# Mutating a minibinder against a MerR family regulator

The target is a MerR family transcriptional regulator from the Terrabacteria group, possibly a single domain of it: MLRVGQAAEMLGVTVETIRRWEAEGRLVVERSGGGQRLVAIGEVTRLRGERRRAASDRPIVAQSARNRFPGIVTRIEKDRVAAVVEVVAGPHRVVSLMTAEAVDELDLRVGDEAVCVVKATNVVVEVPSGREARG

The starting design is a helical minibinder of 91 residues: SLSKKDLEEYKNGILVEAGMTEEHLEMMKKLAEKSNSKILQMMYEVYKESYDSLKEKAKTNPSAKKLFEGRDEDGEGEEFMRALVRAYKKQ

Structure prediction before any mutation:
């Protein structure tokens, strides 16, 4: 049995998401004698399988918020398992970590036009150190 | 082949990656060892550094905190790890 926070950590989701899944009937949460919310390890394993299938079959409309960076493939390093693909998009060098299979399936080659796609929610905005305080 | 200079250049680029859990990183490390893949070993090092950096930034940056706490909300990290395992097994 896991606490809800431990289950969230293992799945890489927020506790709010775990609560939503409980409310939707997708996850069973039990109470301990001390009132702690607990999740069986088997529930975590099952959810991984369901999330894999959901991520693979996700409707196009659900994935509309993306940043797109058109560029040229400038470097590919690949072995039997994994690959690194480098795309230059304007002033930016963008690095994609991919499977070897993905590179083969896309038939990527140095010199190809390519578009790097990044989920909007994966963009973290930071303030550079040393910026003077505003007014 | 990949050098230490290459690793630093990749870390200094705009790195787009799926969100990883600690369990995913442990799996990637073991898979790199089993496969004897230098690229996968480098990939592990990049992901580990990114994970540690994001975790540290999450302490003070609300945008980073939201991303870190829900780092695999869409399941892309789980799918990526499974795709790496599939690629290894096809060898």
């Amino acid at each position: 049995m896991l606490r809800v926070g431990q289950a969230a950590e293992m799945l890489g989701v927020t506790v709010e998401t775990i609560r939503r899944w409980e409310a939707e009937g997708r996850l069973v949460v039990e109470r301990s004698g001390g009132g702690q919310r607990l999740v069986a390890i088997g529930e975590v394993t099952r959810l991984r399988g369901e999330r894999r299938r959901a991520a693979s079959d996700r409707p196009i409309v659900a994935q509309s918020a993306r940043n797109r960076f058109p560029g040229i493939v400038t470097r590919i390093e690949k072995d039997r398992v994994a690959a690194v693909v480098e795309v230059v998009a304007g002033p930016h060098r963008v690095v994609s970590l991919m499977t070897a299979e993905a590179v083969d399936e896309l038939d990527l080659r140095v010199g190809d036009e390519a578009v790097c796609v990044v989920k909007a929610t994966n963009v973290v905005v930071e303030v550079p150190s040393g910026r003077e305080a505003r007014g | 082949s990949l050098s230490k200079k290459d690793l630093e250049e990749y870390k200094n680029g705009i790195l787009v990656e799926a969100g990883m859990t600690e369990e995913h990183l442990e799996m990637m490390k073991k898979l790199a060892e089993k496969s004897n893949s230098k690229i996968l070993q480098m990939m592990y090092e990049v992901y580990k550094e990114s994970y540690d950096s994001l975790k540290e930034k999450a302490k003070t940056n609300p945008s980073a905190k939201k991303l870190f706490e829900g780092r695999d909300e869409d399941g892309e990290g789980e799918e990526f790890m499974r795709a790496l395992v599939r690629a290894y097994k096809k060898q």

The site centres on target strands that expose hydrophobic side chains, including Ala82, Val84, Val95 and Leu97, bordered by charged residues such as Arg75, Asp79, Lys119 and Glu126. All structures and outcomes here are computed predictions, not laboratory measurements. Each mutant is made from and compared with the parent, the best design so far.

## 1. Asn12 to Trp and Arg71 to Asn

Changing Asn12 in the binder's helix 1 to Trp and loop residue Arg71 to Asn gives a large predicted loss. In the parent, Asn12 grazes target Arg93, while Arg71 forms a salt bridge with target Glu9 and a backbone hydrogen bond with target Gly12. The mutant cannot be placed reliably, so added bulk and lost charge both remain possible causes.

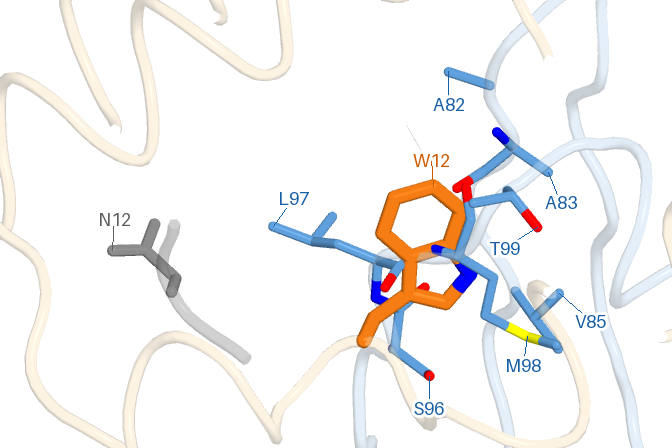
Asn12 to Trp on the parent's pose, with the old side chain gray, the new one orange and target residues, including Val85 and Leu97, blue. Here and below, any dashes link polar atoms that lie close in one sampled model; the text counts only contacts that most of the models share.

## 2. Tyr10 to Leu and Gly75 to Leu

Predicted binding hardly changes with leucine at both Tyr10 in helix 1 and Gly75 in a loop. Leu10 keeps the tyrosine's packing against target Val84 and Val95 but gives up its hydrogen bond to target Arg75, hinting that the bond is dispensable. Leu75 finds no lasting partner.

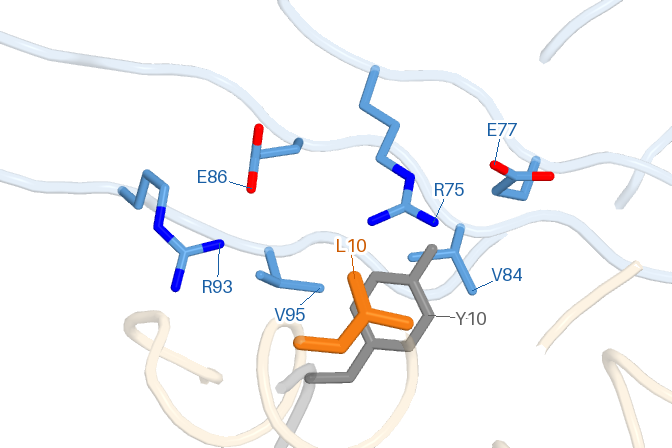
Tyr10 to Leu beside target Arg75, Val84 and Val95.

## 3. Ser63 to Met and Asp72 to Ser

Ser63 to Met in helix 4, with Asp72 to Ser in a loop, is predicted to weaken binding. Ser63 only skims the target, but Asp72 bonds to the backbone of target Gly12 and pairs with target Arg51. Neither replacement holds a contact, and the binder shifts. Either mutation could be responsible.

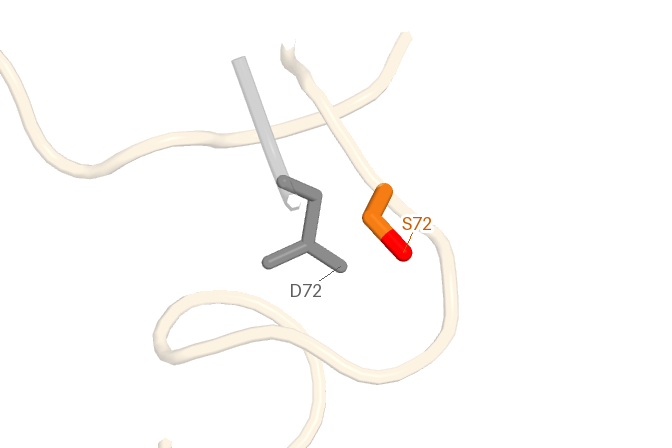
Asp72 to Ser, with the parent overlaid on the mutant's pose and no target residue near enough to draw.

## 4. Tyr10 to Phe and Gly19 to Asn

Mutating Tyr10 to Phe and loop residue Gly19 to Asn brings a predicted gain. Without the hydroxyl, the ring no longer hydrogen bonds to target Arg75, but rests against it and Glu77 as well as Val84 and Val95. Asn19 brushes target Asn122, where glycine had no steady contact. Broader ring packing is a plausible cause, though the mutations are not tested apart. This mutant becomes the parent.

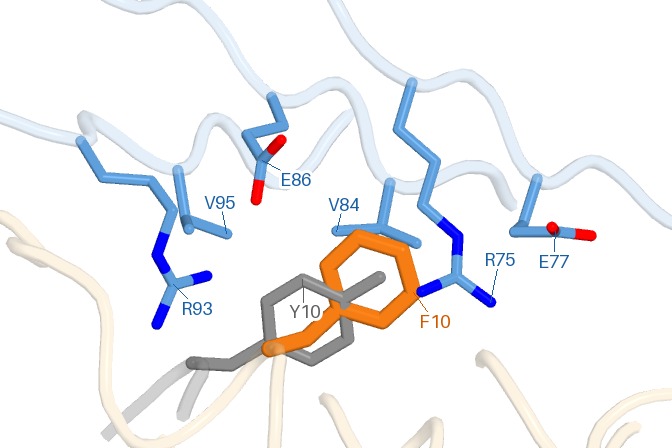
Tyr10 to Phe among target Arg75, Glu77, Val84 and Val95.

## 5. Lys66 to Ile and Glu69 to Asp

Lys66 to Ile and Glu69 to Asp, both in helix 4, leave predicted binding about level. Neither position engages the target steadily before or after, which probably explains the tolerance. The parent stays.

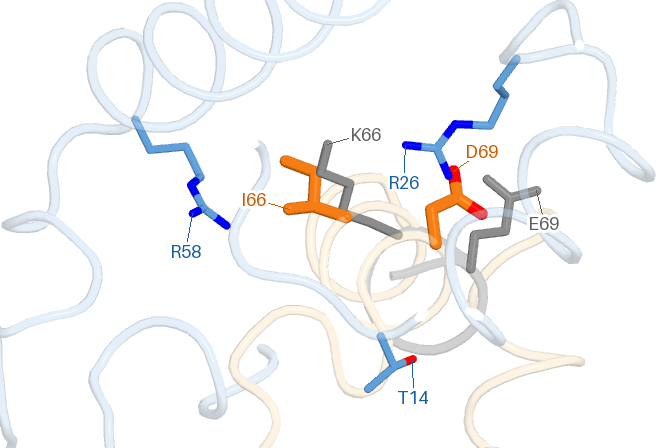
Lys66 to Ile and Glu69 to Asp, with target Thr14, Arg26 and Arg58.

## 6. Leu84 to Asp

Leu84 to Asp, in helix 5, is predicted to weaken binding greatly. The leucine lies against target Val81 and Thr99, and the mutant has no dependable binding pose. Aspartate likely both removes hydrophobic contact and puts a charge where shedding water is costly.

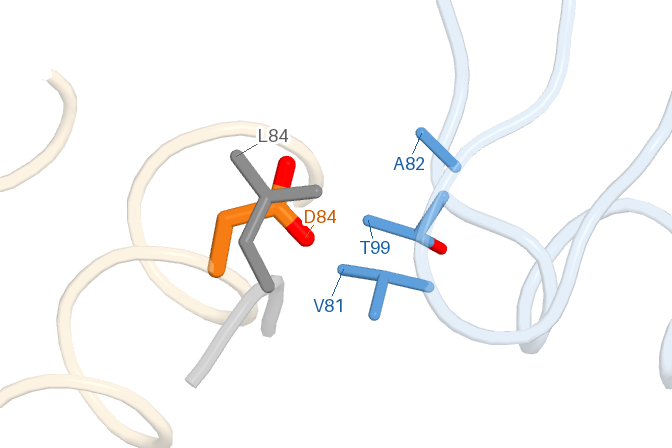
Leu84 to Asp on the parent's pose, near target Val81, Ala82 and Thr99.

## 7. Gly13 to Ala and Arg82 to Met

Gly13 to Ala in a loop and Arg82 to Met in helix 5 produce a predicted loss. Ala13 turns a glancing contact with target Val95 into packing, while position 82 stays off the target. Elsewhere, binder Phe10, Leu15 and Leu84 lose contact with target Glu77, Leu97 and Val81, respectively. The added methyl may disturb the wider fit, though Met82 could contribute.

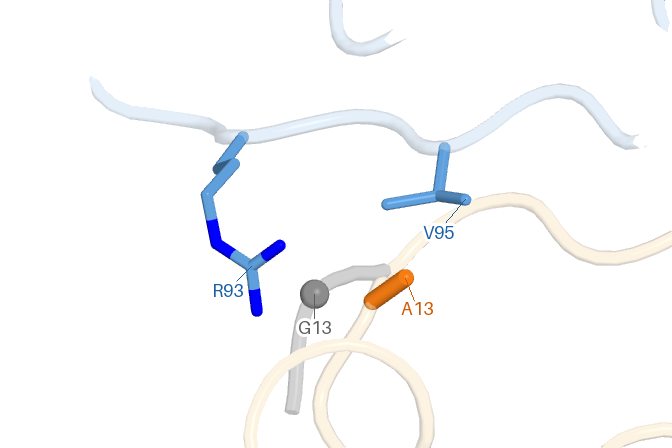
Gly13 to Ala next to target Arg93 and Val95.

## 8. Glu73 to Lys and Glu76 to Leu

Replacing loop residue Glu73 with Lys and helix 5 residue Glu76 with Leu is predicted to weaken binding. Leucine cannot keep Glu76's salt bridge to target Lys119. Lys73 loses faint contacts that include target Arg20 and Arg51, which may repel its positive charge. Either effect could account for the result.

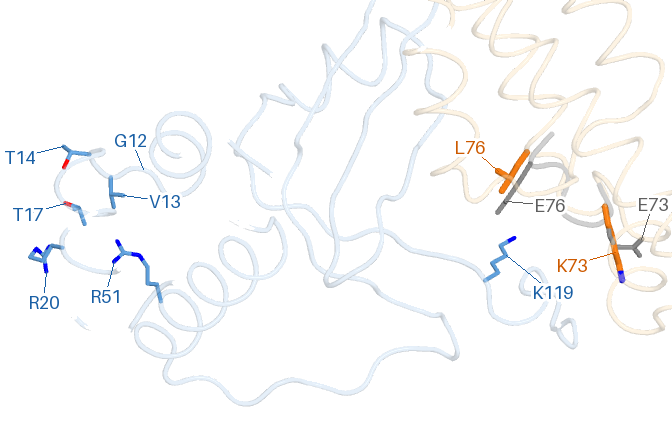
Glu73 to Lys and Glu76 to Leu, with target Arg20, Arg51 and Lys119.

## 9. Asn61 to Leu

The loop mutation Asn61 to Leu is predicted to be neutral. Asparagine's hydrogen bond to the backbone of target Val125 disappears, and leucine only just reaches target Glu126. That bond seems to add little, perhaps because water can replace it.

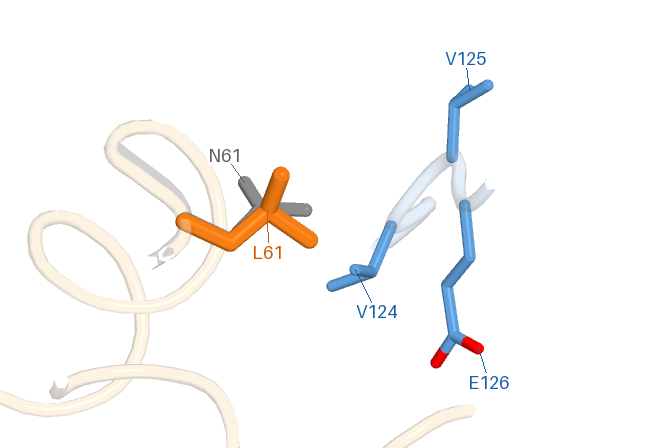
Asn61 to Leu near target Val124, Val125 and Glu126, with the parent overlaid on the mutant's pose.

## 10. Phe80 to Leu

With Phe80 in helix 5 changed to Leu, predicted binding stays much the same. The ring covers target Leu97, Met98 and Thr99, whereas leucine merely grazes Thr99. New contacts elsewhere, including a salt bridge from binder Asp72 to target Arg51, may compensate.

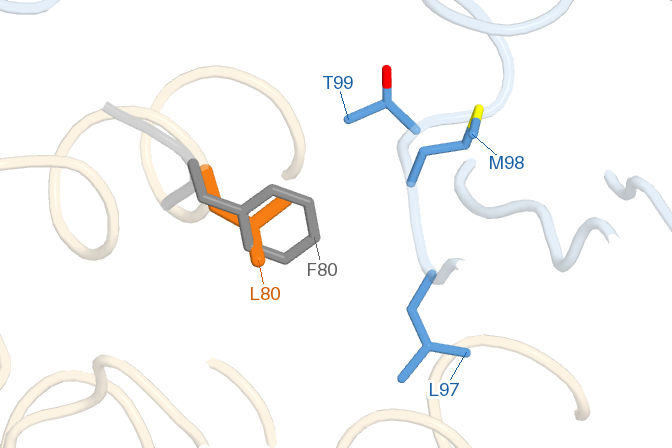
Phe80 to Leu beside target Leu97, Met98 and Thr99.

## 11. Glu23 to Trp

Glu23 to Trp, in helix 2, yields no clear predicted change. The parent's glutamate has no steady partner, while tryptophan lies against target Met10 and Arg48. Extra contact away from the central strands need not help, and the mutation is not kept.

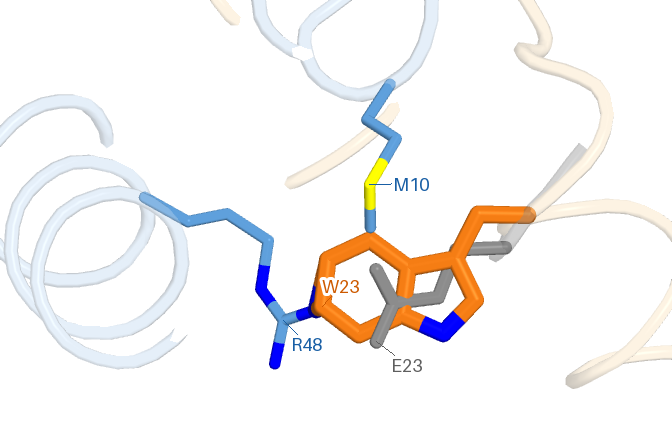
Glu23 to Trp with target Met10 and Arg48.

## 12. Leu40 to Tyr

Swapping Leu40 in helix 3 for Tyr causes a large predicted loss. Leucine sits against target Ala82, and no trustworthy pose emerges with tyrosine. The small alanine probably lets the helix approach closely, leaving little room for a long, rigid ring with a polar tip.

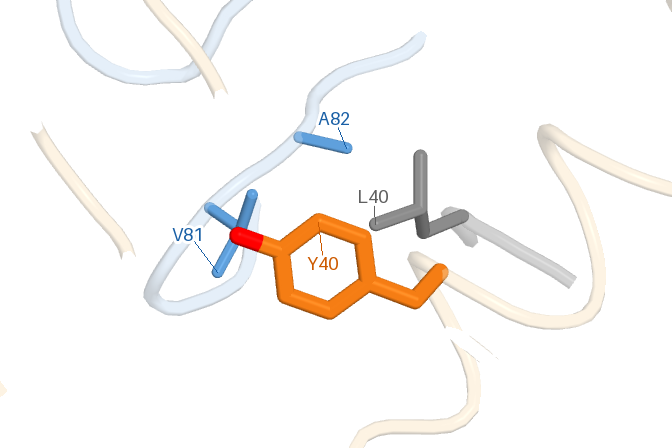
Leu40 to Tyr on the parent's pose, beside target Val81 and Ala82.

## 13. Ser37 to Asn and Ile39 to Asp

Together, Ser37 to Asn in a loop and Ile39 to Asp in helix 3 are predicted to weaken binding sharply. Ser37 hydrogen bonds to target Asp79, and Ile39 nestles among target Glu77, Lys78, Asp79, Ala82 and Ala83. The mutant's placement is uncertain. Putting a carboxylate between acidic residues is a likely cause, although Asn37 may share the blame.

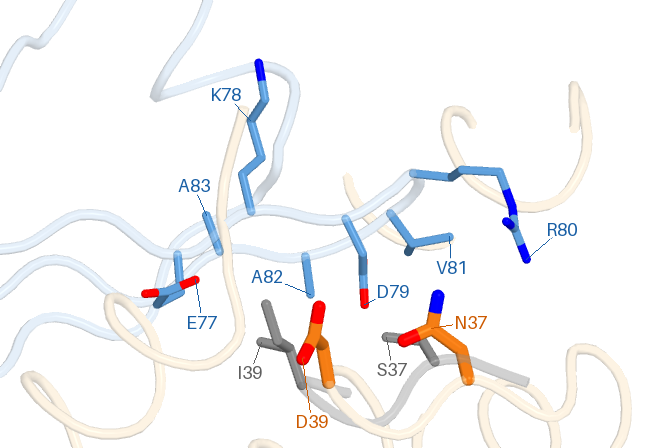
Ser37 to Asn and Ile39 to Asp on the parent's pose, along target Glu77 through Ala83.

## 14. Asn61 to Lys

Asn61 to Lys comes out as a predicted loss. The hydrogen bond to target Val125 goes, but leucine gave that up without penalty. Here binder Lys57 also stops packing against target Glu126, and binder Leu15 leaves target Leu97. A new positive charge near Lys57 may unsettle the region, though the contacts do not establish this.

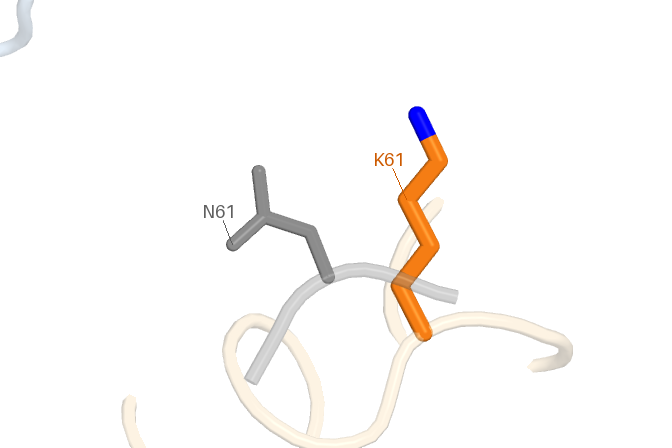
Asn61 to Lys, with the parent overlaid on the mutant's pose and no target residue within drawing range.

## 15. Glu23 to Ala and Glu73 to His

Glu23 to Ala with Glu73 to His makes little predicted difference. The glutamates contact the target lightly at most, and neither replacement engages it. Glu73 thus appears expendable, suggesting that mutant 8 suffers from gaining Lys73 or from the change at Glu76.

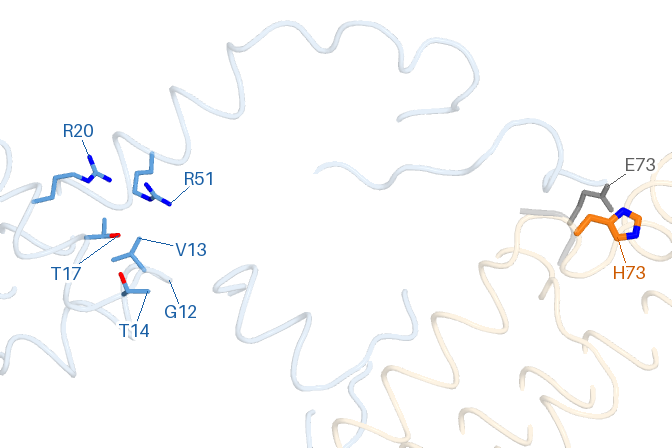
Glu73 to His near target Thr17, Arg20 and Arg51.

## 16. Met42 to Phe

Met42 to Phe, in helix 3, is predicted to strengthen binding. Both side chains press against target Val84, and binder Glu17 gains contact with target Val124. A flat, less flexible ring may cover the valine more snugly than methionine does. This single mutation earns the credit and joins the parent.

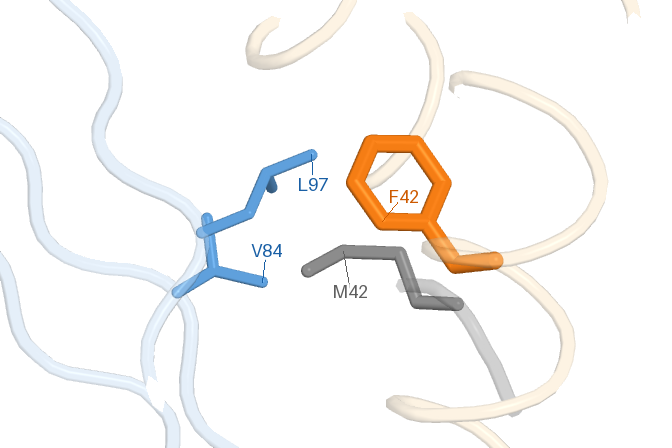
Met42 to Phe with target Val84 and Leu97.

## 17. Val16 to Pro and Glu33 to Lys

Val16 to Pro in a loop and Glu33 to Lys in helix 2 give a predicted gain. Position 16 moves from target Val118 to Leu97, which binder Leu15 releases, and binder Glu17 no longer sits near the like-charged target Glu126. Proline may stiffen the loop in a useful shape. Position 33 has no steady contact either way, but its charge reversal could act at a distance. Both mutations are kept.

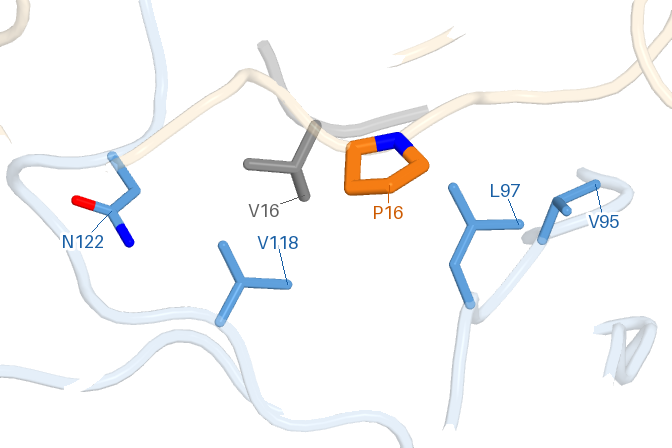
Val16 to Pro among target Val95, Leu97, Val118 and Asn122.

## The resulting design and what the target wants

Mutant 17 is the best overall, a large predicted gain over the start, with a confidently modelled interface. It carries Tyr10 to Phe, Val16 to Pro, Gly19 to Asn, Glu33 to Lys and Met42 to Phe.

Its sequence is: SLSKKDLEEFKNGILPEANMTEEHLEMMKKLAKKSNSKILQFMYEVYKESYDSLKEKAKTNPSAKKLFEGRDEDGEGEEFMRALVRAYKKQ

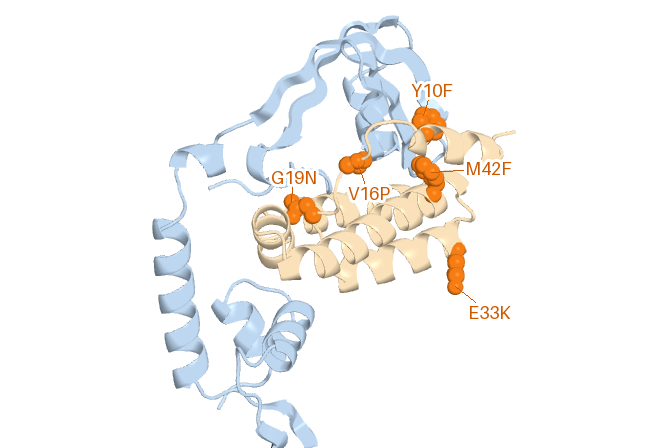
The final complex, with the target pale blue, the binder pale orange and side chains that differ from the start as orange spheres.

The predictions favor hydrophobic coverage of the target's strands. On the binder, that means phenylalanine at position 42 over target Val84 and, less certainly because they arrive with other mutations, phenylalanine at 10 over target Val84 and Val95 and proline at 16 against target Leu97. Binder Ile14 pairs its backbone with target Arg93 and Val95, while binder Met43, Val46 and Tyr47 gather on target Leu97, though none of these binder positions is tested.

Around target Val81 and Ala82, the predictions favor branched aliphatic side chains at binder positions 39, 40 and 84. At the rim, they lean toward acidic residues near target Lys119, while binder positions 23, 66 and 69 tolerate the changes tried. They argue against aspartate at 84 and probably 39, tyrosine at 40, and lysine at 61.